# Fitting a minibinder to the helix and strand of a DUF1257 protein

The surface this binder covered ran along a helical stretch of its target, around a turn and onto an exposed strand. The target was a DUF1257 domain-containing protein from an unclassified Synechococcus, and the binder was an 89-residue minibinder.

Target sequence: MSHLSILPTALDDPERLQVVLQEQGYKVTRRTILFTLGSGHIPVEVLASKGSIRFGWRQLPGQQCLDLVTDLGHDAAHPFYQQLLSQIIRRYALHQAMTSIPGLQDQGYTVEAPQDFAVSR

Starting binder: MYVKLIFNFDGVEVPIIISPKDEKKDFTLDILIKLFEIARKFSKKYKASATLSEYDRKNGKLEVRVEIDKDGKTVTITINGKTIKYELN

Predicted starting complex, target first:
């Protein structure tokens, strides 16, 4: 049984998304196909896998933001998957903040993110 | 002085600490405005509330606190215990 789910996201940088996913322990493949058990084969810019979990992100022509694509044997709204996705989003936002501030490092400031937030799941 | 920027994602706080490398260097108004705009942009994009707090490095006293709601429109500024609320576009 296969349930294809496609949801818009605010994520627009596949490179940042890859770094964040790898930090979370996902195997990341770029520009590949998310295969479903049904008839759908979805081209994705980013495919993340970890155990039985697979998350894809697709960018349609002319679209700046990525769509989240999943082939869940479970409901995509299941709290377990929502917690994993929420963690990915928070880490993406942190990475973007840390890289948006580097002009401050060049101007003589340090920018630190305490590691204890990194284990909050 | 150092600045603590906290994003709150539905109760999960993500802190970032920004401080000058040189003890004698302070934050300019231009830098504080840039940090505020970054915090506001992120609140809108990620639907997360943000707090930007400026502390005295020597005694840890909170000098200024700026709170941004998760739509990036309601900003609350607290200086010396006095609070002012703004609605932005």
């Amino acid at each position: 049984m296969s349930h294809l789910s496609i949801l818009p996201t605010a994520l627009d940088d596949p490179e940042r998304l890859q770094v964040v996913l790898q930090e979370q322990g996902y195997k990341v493949t770029r520009r590949t196909i998310l295969f479903t058990l049904g008839s759908g084969h979805i081209p994705v810019e980013v495919l993340a896998s970890k155990g039985s979990i697979r998350f894809g992100w697709r960018q349609l022509p002319g679209q700046q933001c990525l769509d989240l694509v999943t082939d869940l044997g479970h409901d995509a709204a299941h709290p377990f998957y929502q917690q994993l996705l929420s963690q990915i989003i928070r880490r993406y936002a942190l990475h973007q903040a840390m890289t948006s501030i580097p002009g401050l490092q060049d101007q003589g400031y340090t920018v630190e993110a305490p590691q204890d937030f990194a284990v909050s799941r | 002085m150092y600045v603590k920027l906290i994003f709150n994602f539905d109760g999960v706080e993500v802190p970032i600490i920004i401080s000058p490398k040189d003890e004698k260097k302070d934050f300019t108004l231009d830098i504080l405005i840039k940090l505020f705009e970054i915090a506001r942009k992120f609140s809108k994009k990620y639907k997360a509330s943000a707090t930007l707090s400026e502390y005295d490095r020597k005694n840890g006293k909170l000098e200024v606190r700026v709170e941004i709601d998760k739509d990036g429109k309601t900003v609350t500024i607290t200086i010396n215990g006095k609070t002012i609320k703004y609605e932005l576009n």

The binder's second strand paired with target Thr110 and Glu112, a loop gathered around target Tyr109, and its first helix lay against the target's helical stretch. All structures and binding effects described here came from computation, not experiment. Each variant was built on the best design so far and compared with it.

## The paired strand and its flanks

The first change, p.Ile17Val, shortened a second-strand residue whose backbone hydrogen-bonded to that of target Glu112. This form of the binder was predicted to grip the target about as tightly, and it was not kept. Valine made the same bond, which depended on main-chain atoms, and binder Lys25 gained a contact with target Gly108.

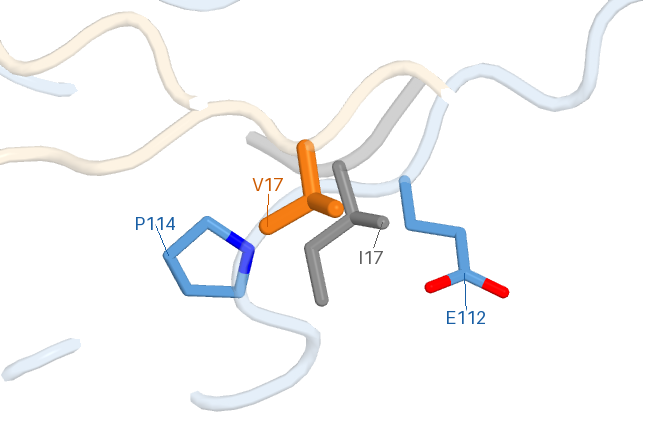
The p.Ile17Val change, with the old side chain in gray, the new one in orange, and target Glu112 and Pro114 in blue. The close-ups each come from a single predicted structure, whose polar contacts are dashed; the text follows the consensus of the predictions, so the two can differ.

On the first strand, p.Phe9Asp replaced a ring that rested against target Arg90 and Ala93. The variant was predicted to bind more weakly than the best design so far and was dropped. Aspartate could not be placed reliably; a small, charged group was probably a poor substitute for the ring's broad nonpolar surface.

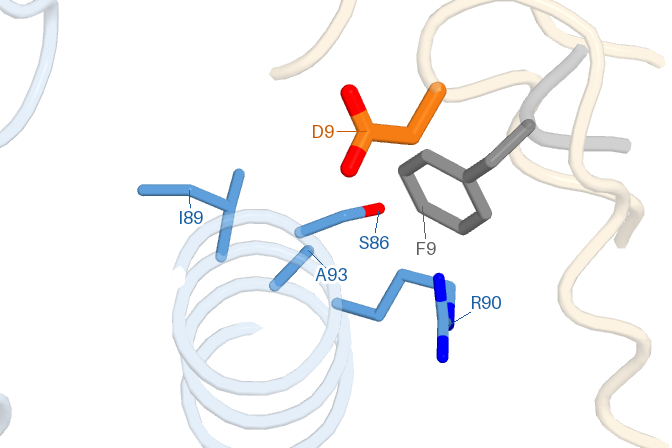
The p.Phe9Asp change beside target Ser86, Ile89, Arg90 and Ala93.

In the binder's first helix, p.Ile31Val trimmed a side chain touching target Leu104 and Tyr109. The prediction flagged little effect on affinity, so isoleucine stayed. Valine reached both partners, suggesting that the extra carbon was dispensable.

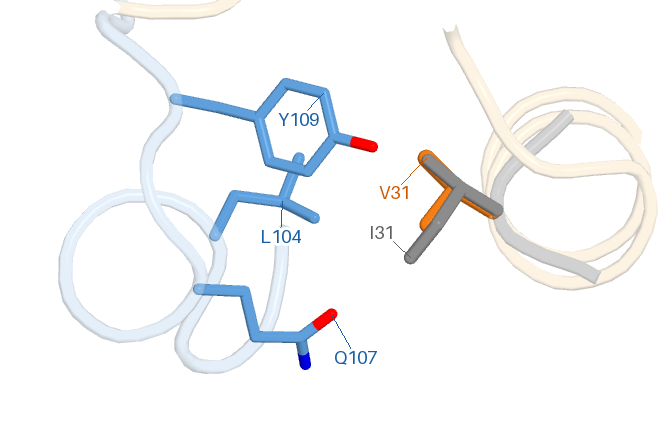
The p.Ile31Val change with target Leu104, Gln107 and Tyr109.

Back on the second strand, p.Ser19Thr added a methyl group to a residue that hydrogen-bonded to target Thr110 through its backbone. Put simply, the change was predicted to make the binder stick more tightly, and it was carried forward. The bond between backbones remained, while a second bond to Thr110 disappeared. Binder Lys25 gained contact with target Gly108, and binder Lys21 lost contact with target Thr110. These shifts did not clearly explain the gain, though threonine's preference for strands may have helped.

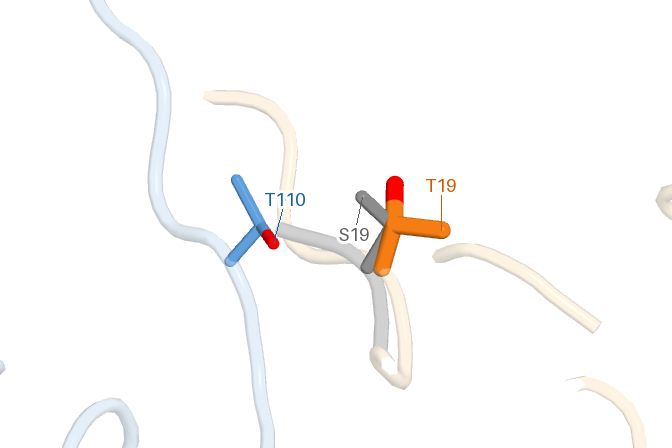
The p.Ser19Thr change opposite target Thr110.

Next, p.Thr19Tyr put a large aromatic residue in that same pairing with target Thr110. The tyrosine form was predicted to grip less tightly, so threonine stayed. Tyrosine's position was too uncertain to interpret, but its bulk may have suited the site poorly.

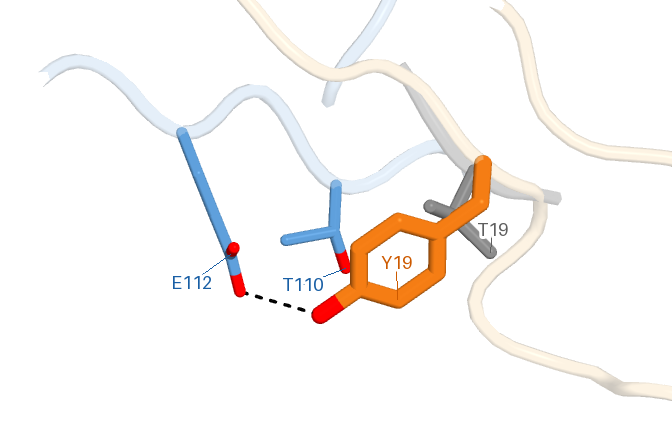
The p.Thr19Tyr change with target Thr110 and Glu112.

## Where helix meets helix

The change p.Tyr46Phe removed the hydroxyl from a helix residue that touched target Ile89, Tyr92 and Ala93 and hydrogen-bonded to target Gln96. Against the best design so far, predicted binding was about the same, and the variant was set aside. Phenylalanine lay against Gln96 alone, suggesting that the hydrogen bond was not essential.

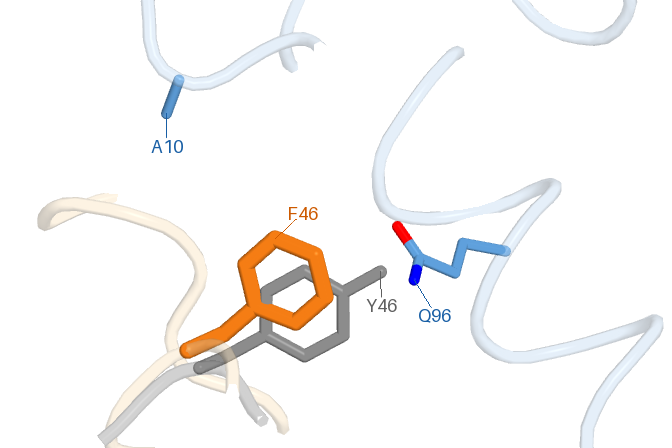
The p.Tyr46Phe change near target Ala10 and Gln96, with the old binder laid onto the new pose.

The following variant combined p.Phe42Ile with p.Tyr46Phe. Binder Phe42, a helical turn from Tyr46, had touched target Ala93, Gln96 and Ala97. The prediction flagged a large affinity gain, and both changes were kept.

Ile42 contacted target Gln96 and Ala97, while Phe46 sat against target Tyr92 and Ala93. Elsewhere, binder Phe7, Leu35 and Ile38 gained contacts with target Ala97, Ile101 and Ser100, respectively. A smaller residue at 42 may have let the surfaces settle together. Since p.Tyr46Phe alone had made little difference, p.Phe42Ile appeared necessary, though whether it would have sufficed was untested.

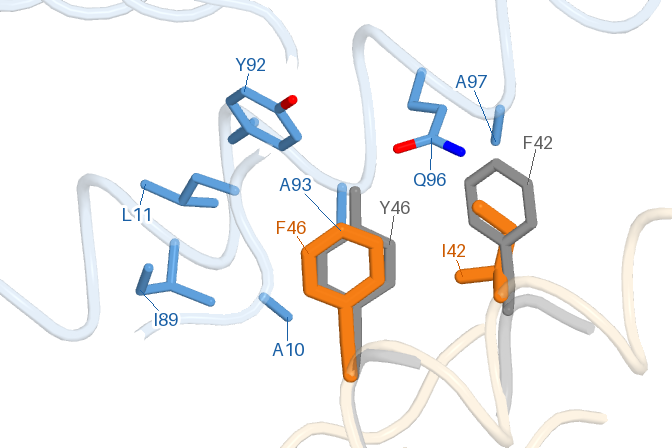
The p.Phe42Ile and p.Tyr46Phe changes against target Ile89, Tyr92, Ala93, Gln96 and Ala97.

## Strands and loops around the rim

One variant introduced two arginines, p.Phe9Arg and p.Lys21Arg. Binder Phe9 had rested on target Arg90 and Ala93, while the loop residue Lys21 touched target Gly108 and Tyr109 and shared a backbone hydrogen bond with Gly108. In short, the pair was predicted to make the binder stick far less tightly, and it was discarded. Neither arginine had a dependable modelled position. Losing the ring and bringing positive charge near target Arg90 was a plausible cause, but the two changes were not separated.

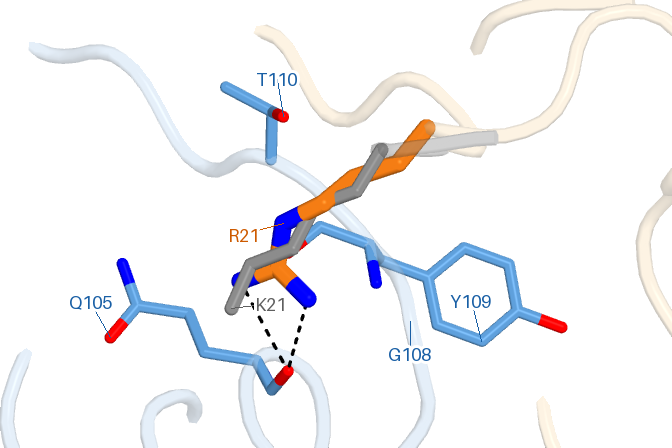
The p.Lys21Arg change with target Gln105, Gly108, Tyr109 and Thr110.

On the second strand, p.Glu13Tyr came with p.Pro15Val. The glutamate had grazed target Phe117 and Arg121, and the proline had leaned on target Pro114. This form was expected to grip about as tightly and was not adopted. Tyr13 only brushed target Asp116, Val15 skimmed target Glu112 through Pro114, and binder Val14 gained contact with target Arg90. Such light contacts at 13 and 15 probably contributed little.

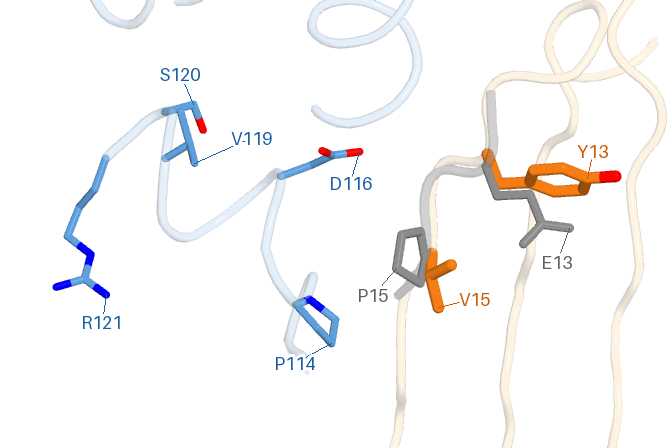
The p.Glu13Tyr and p.Pro15Val changes near target Pro114, Asp116 and Arg121.

The pair p.Gly11Tyr and p.Val14Lys altered a loop glycine with no steady target contact and a strand valine that touched target Leu94 and Phe117. The variant was predicted to bind far more weakly than the best design so far and was dropped. Tyr11 grazed target Arg90, and Lys14 lay against target Pro114 instead of valine's partners. Binder Val12 lost target Arg90, although binder Lys21 gained a hydrogen bond to the backbone of target Gln105. Lost packing and repulsion from the target's arginines may have hurt, as may replacing a flexible glycine.

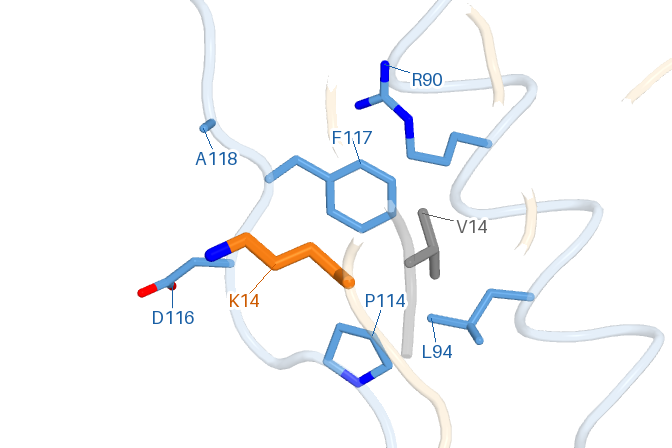
The p.Val14Lys change among target Arg90, Leu94, Pro114 and Phe117.

In the loop after the second strand, p.Lys21Leu and p.Lys25Pro replaced lysines that both touched target Gly108 and Tyr109. They had also hydrogen-bonded to the target backbone at Gly108 and Gln107, respectively. The prediction pointed to roughly unchanged affinity, and the lysines stayed. Leu21 preserved the backbone bond and contact with Gly108, whereas Pro25 merely brushed Tyr109. Neither lysine side chain seemed essential.

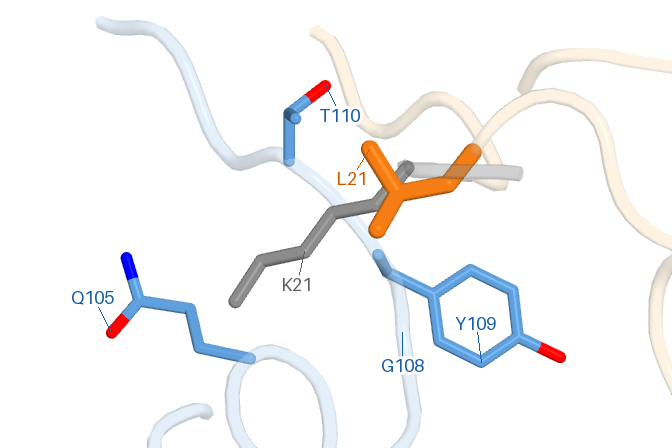
The p.Lys21Leu change beside target Gln105, Gly108, Tyr109 and Thr110.

In another binder loop, p.Asp71Glu lengthened an acidic residue that had no lasting contact with the target. Put simply, it made the modelled binder stick more tightly, and it was carried forward. Glutamate made no steady contact either, and binder Lys25 lost its contact with target Gly108. The contacts did not explain this gain.

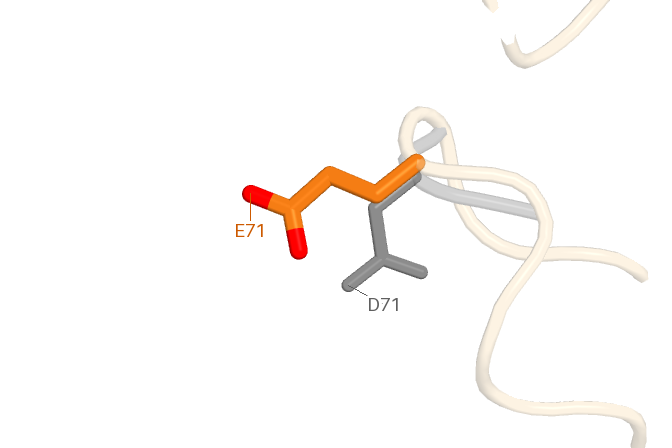
The p.Asp71Glu change, with no target residue close enough to be drawn.

## Across the second strand and first helix

On this updated background, p.Ile17Val again shortened the residue paired with target Glu112. The valine form was predicted to grip about as tightly, so isoleucine remained. The backbone bond survived as before, consistent with the main chain doing most of the work here.

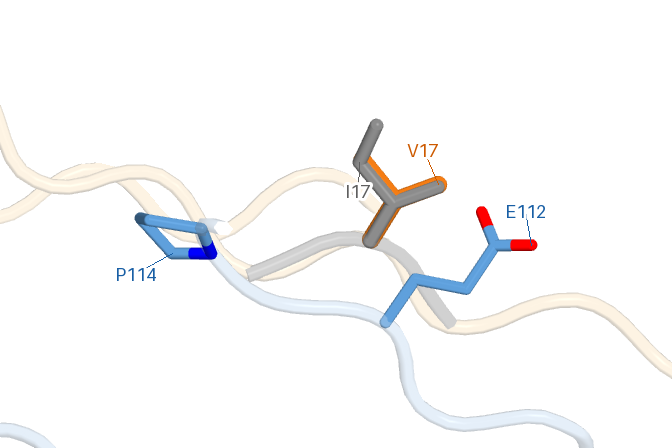
The p.Ile17Val change next to target Glu112 and Pro114.

In the helix, p.Lys45Gln neutralized a residue that formed a salt bridge with target Asp12, touched target Ala10 and Gln96, and hydrogen-bonded to the latter. The variant and the best design so far were predicted to bind about equally, and lysine stayed. Glutamine lost the salt bridge but hydrogen-bonded to Gln96 and the Ala10 backbone. Binder Phe46 and Lys25 gained contacts with target Ala10 and Gly108, respectively, while binder Ile42 lost target Ala97. The gains and losses may have cancelled.

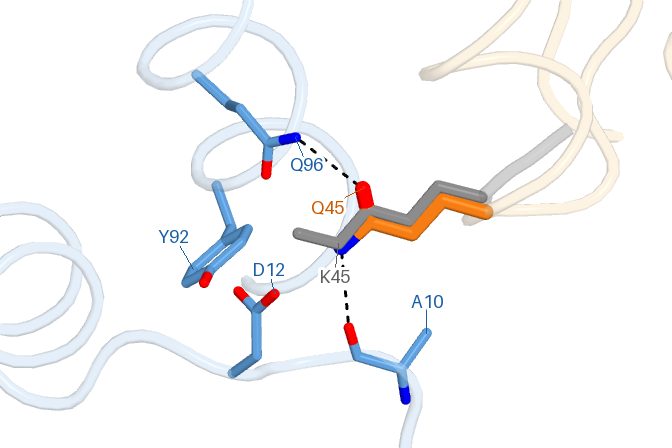
The p.Lys45Gln change with target Ala10, Asp12, Tyr92 and Gln96.

Together, p.Val14Phe and p.Thr19Phe put two rings on the second strand, where valine had touched target Leu94 and Phe117 and threonine had paired with target Thr110. The prediction flagged a large affinity loss, and neither was kept. Phe14 contacted target Arg90 and Leu94, while Phe19 retained the backbone bond and lay against target Thr110 and Glu112. These contacts offered no clear explanation. The earlier tyrosine result suggested that rings suited position 19 poorly, but either change could have contributed.

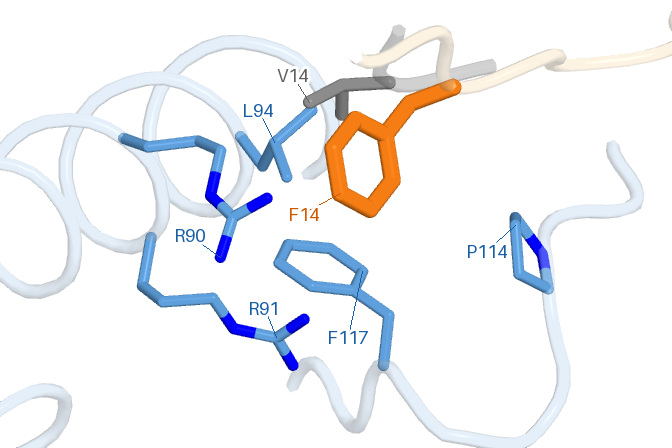
The p.Val14Phe change among target Arg90, Arg91, Leu94 and Phe117.

The pair p.Val14Glu and p.Ile38Val placed an acid where valine had touched target Leu94 and Phe117, and shortened a helix residue resting on target Ser100 and Ile101. In plain terms, the binder was predicted to stick more tightly, and both changes were kept. Glu14 lay against target Arg90 and Leu94 and formed salt bridges with target Arg90 and Arg91. Val38 held isoleucine's partners and added target Ala97, while binder Ile31 lost target Leu104. Matching the arginines' charge was a likely benefit, consistent with the losses in variants carrying lysine or phenylalanine at 14, but no variant isolated either change.

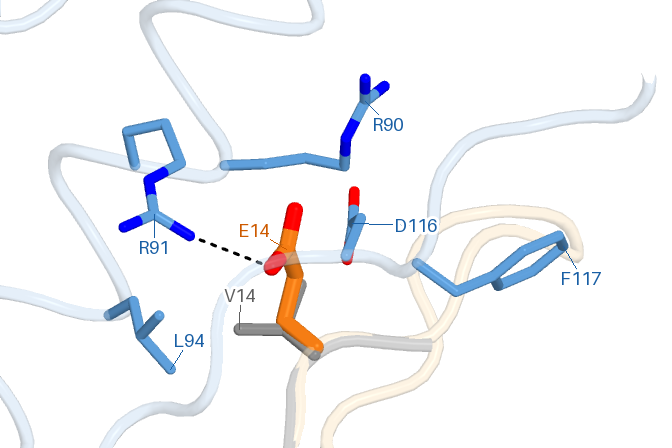
The p.Val14Glu change among target Arg90, Arg91, Leu94 and Phe117.

## The interface as a whole

The best design overall carried p.Val14Glu, p.Ser19Thr, p.Ile38Val, p.Phe42Ile, p.Tyr46Phe and p.Asp71Glu. It was predicted to bind far better than the starting design, with a confidently modelled interface.

Final binder: MYVKLIFNFDGVEEPIIITPKDEKKDFTLDILIKLFEVARKISKKFKASATLSEYDRKNGKLEVRVEIDKEGKTVTITINGKTIKYELN

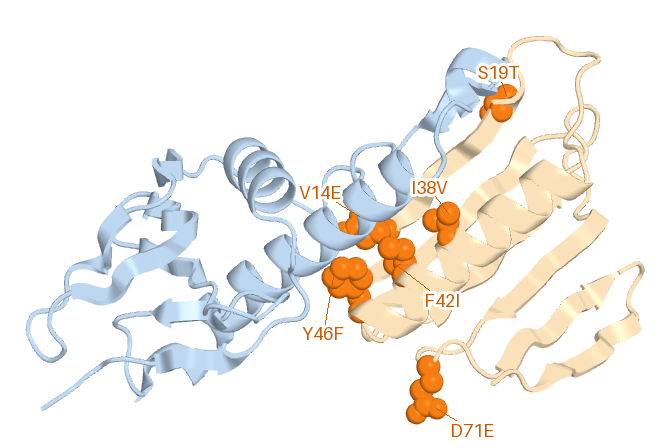
The whole final complex, with the target in pale blue, the binder in pale orange and side chains that differ from the start as orange spheres.

The predictions favored a binder whose backbone paired with target Glu112, Thr110 and Gly108 through positions 17, 19 and 21, with a compact, branched threonine at 19. Binder Ile18, Pro20, Phe27 and Ile31 surrounded target Tyr109. Along the target helix, the favored surface was mostly nonpolar: rings at binder positions 7, 9 and 46, and aliphatic side chains at 16, 35, 38 and 42. At its edge, glutamate at 14 met target Arg90 and Arg91.

Binder positions 13, 15, 17, 21, 25, 31 and 45 tolerated the replacements tried. The predictions argued against charge at 9 and large rings at 19 and, less certainly because those changes came in pairs, against lysine or phenylalanine at 14.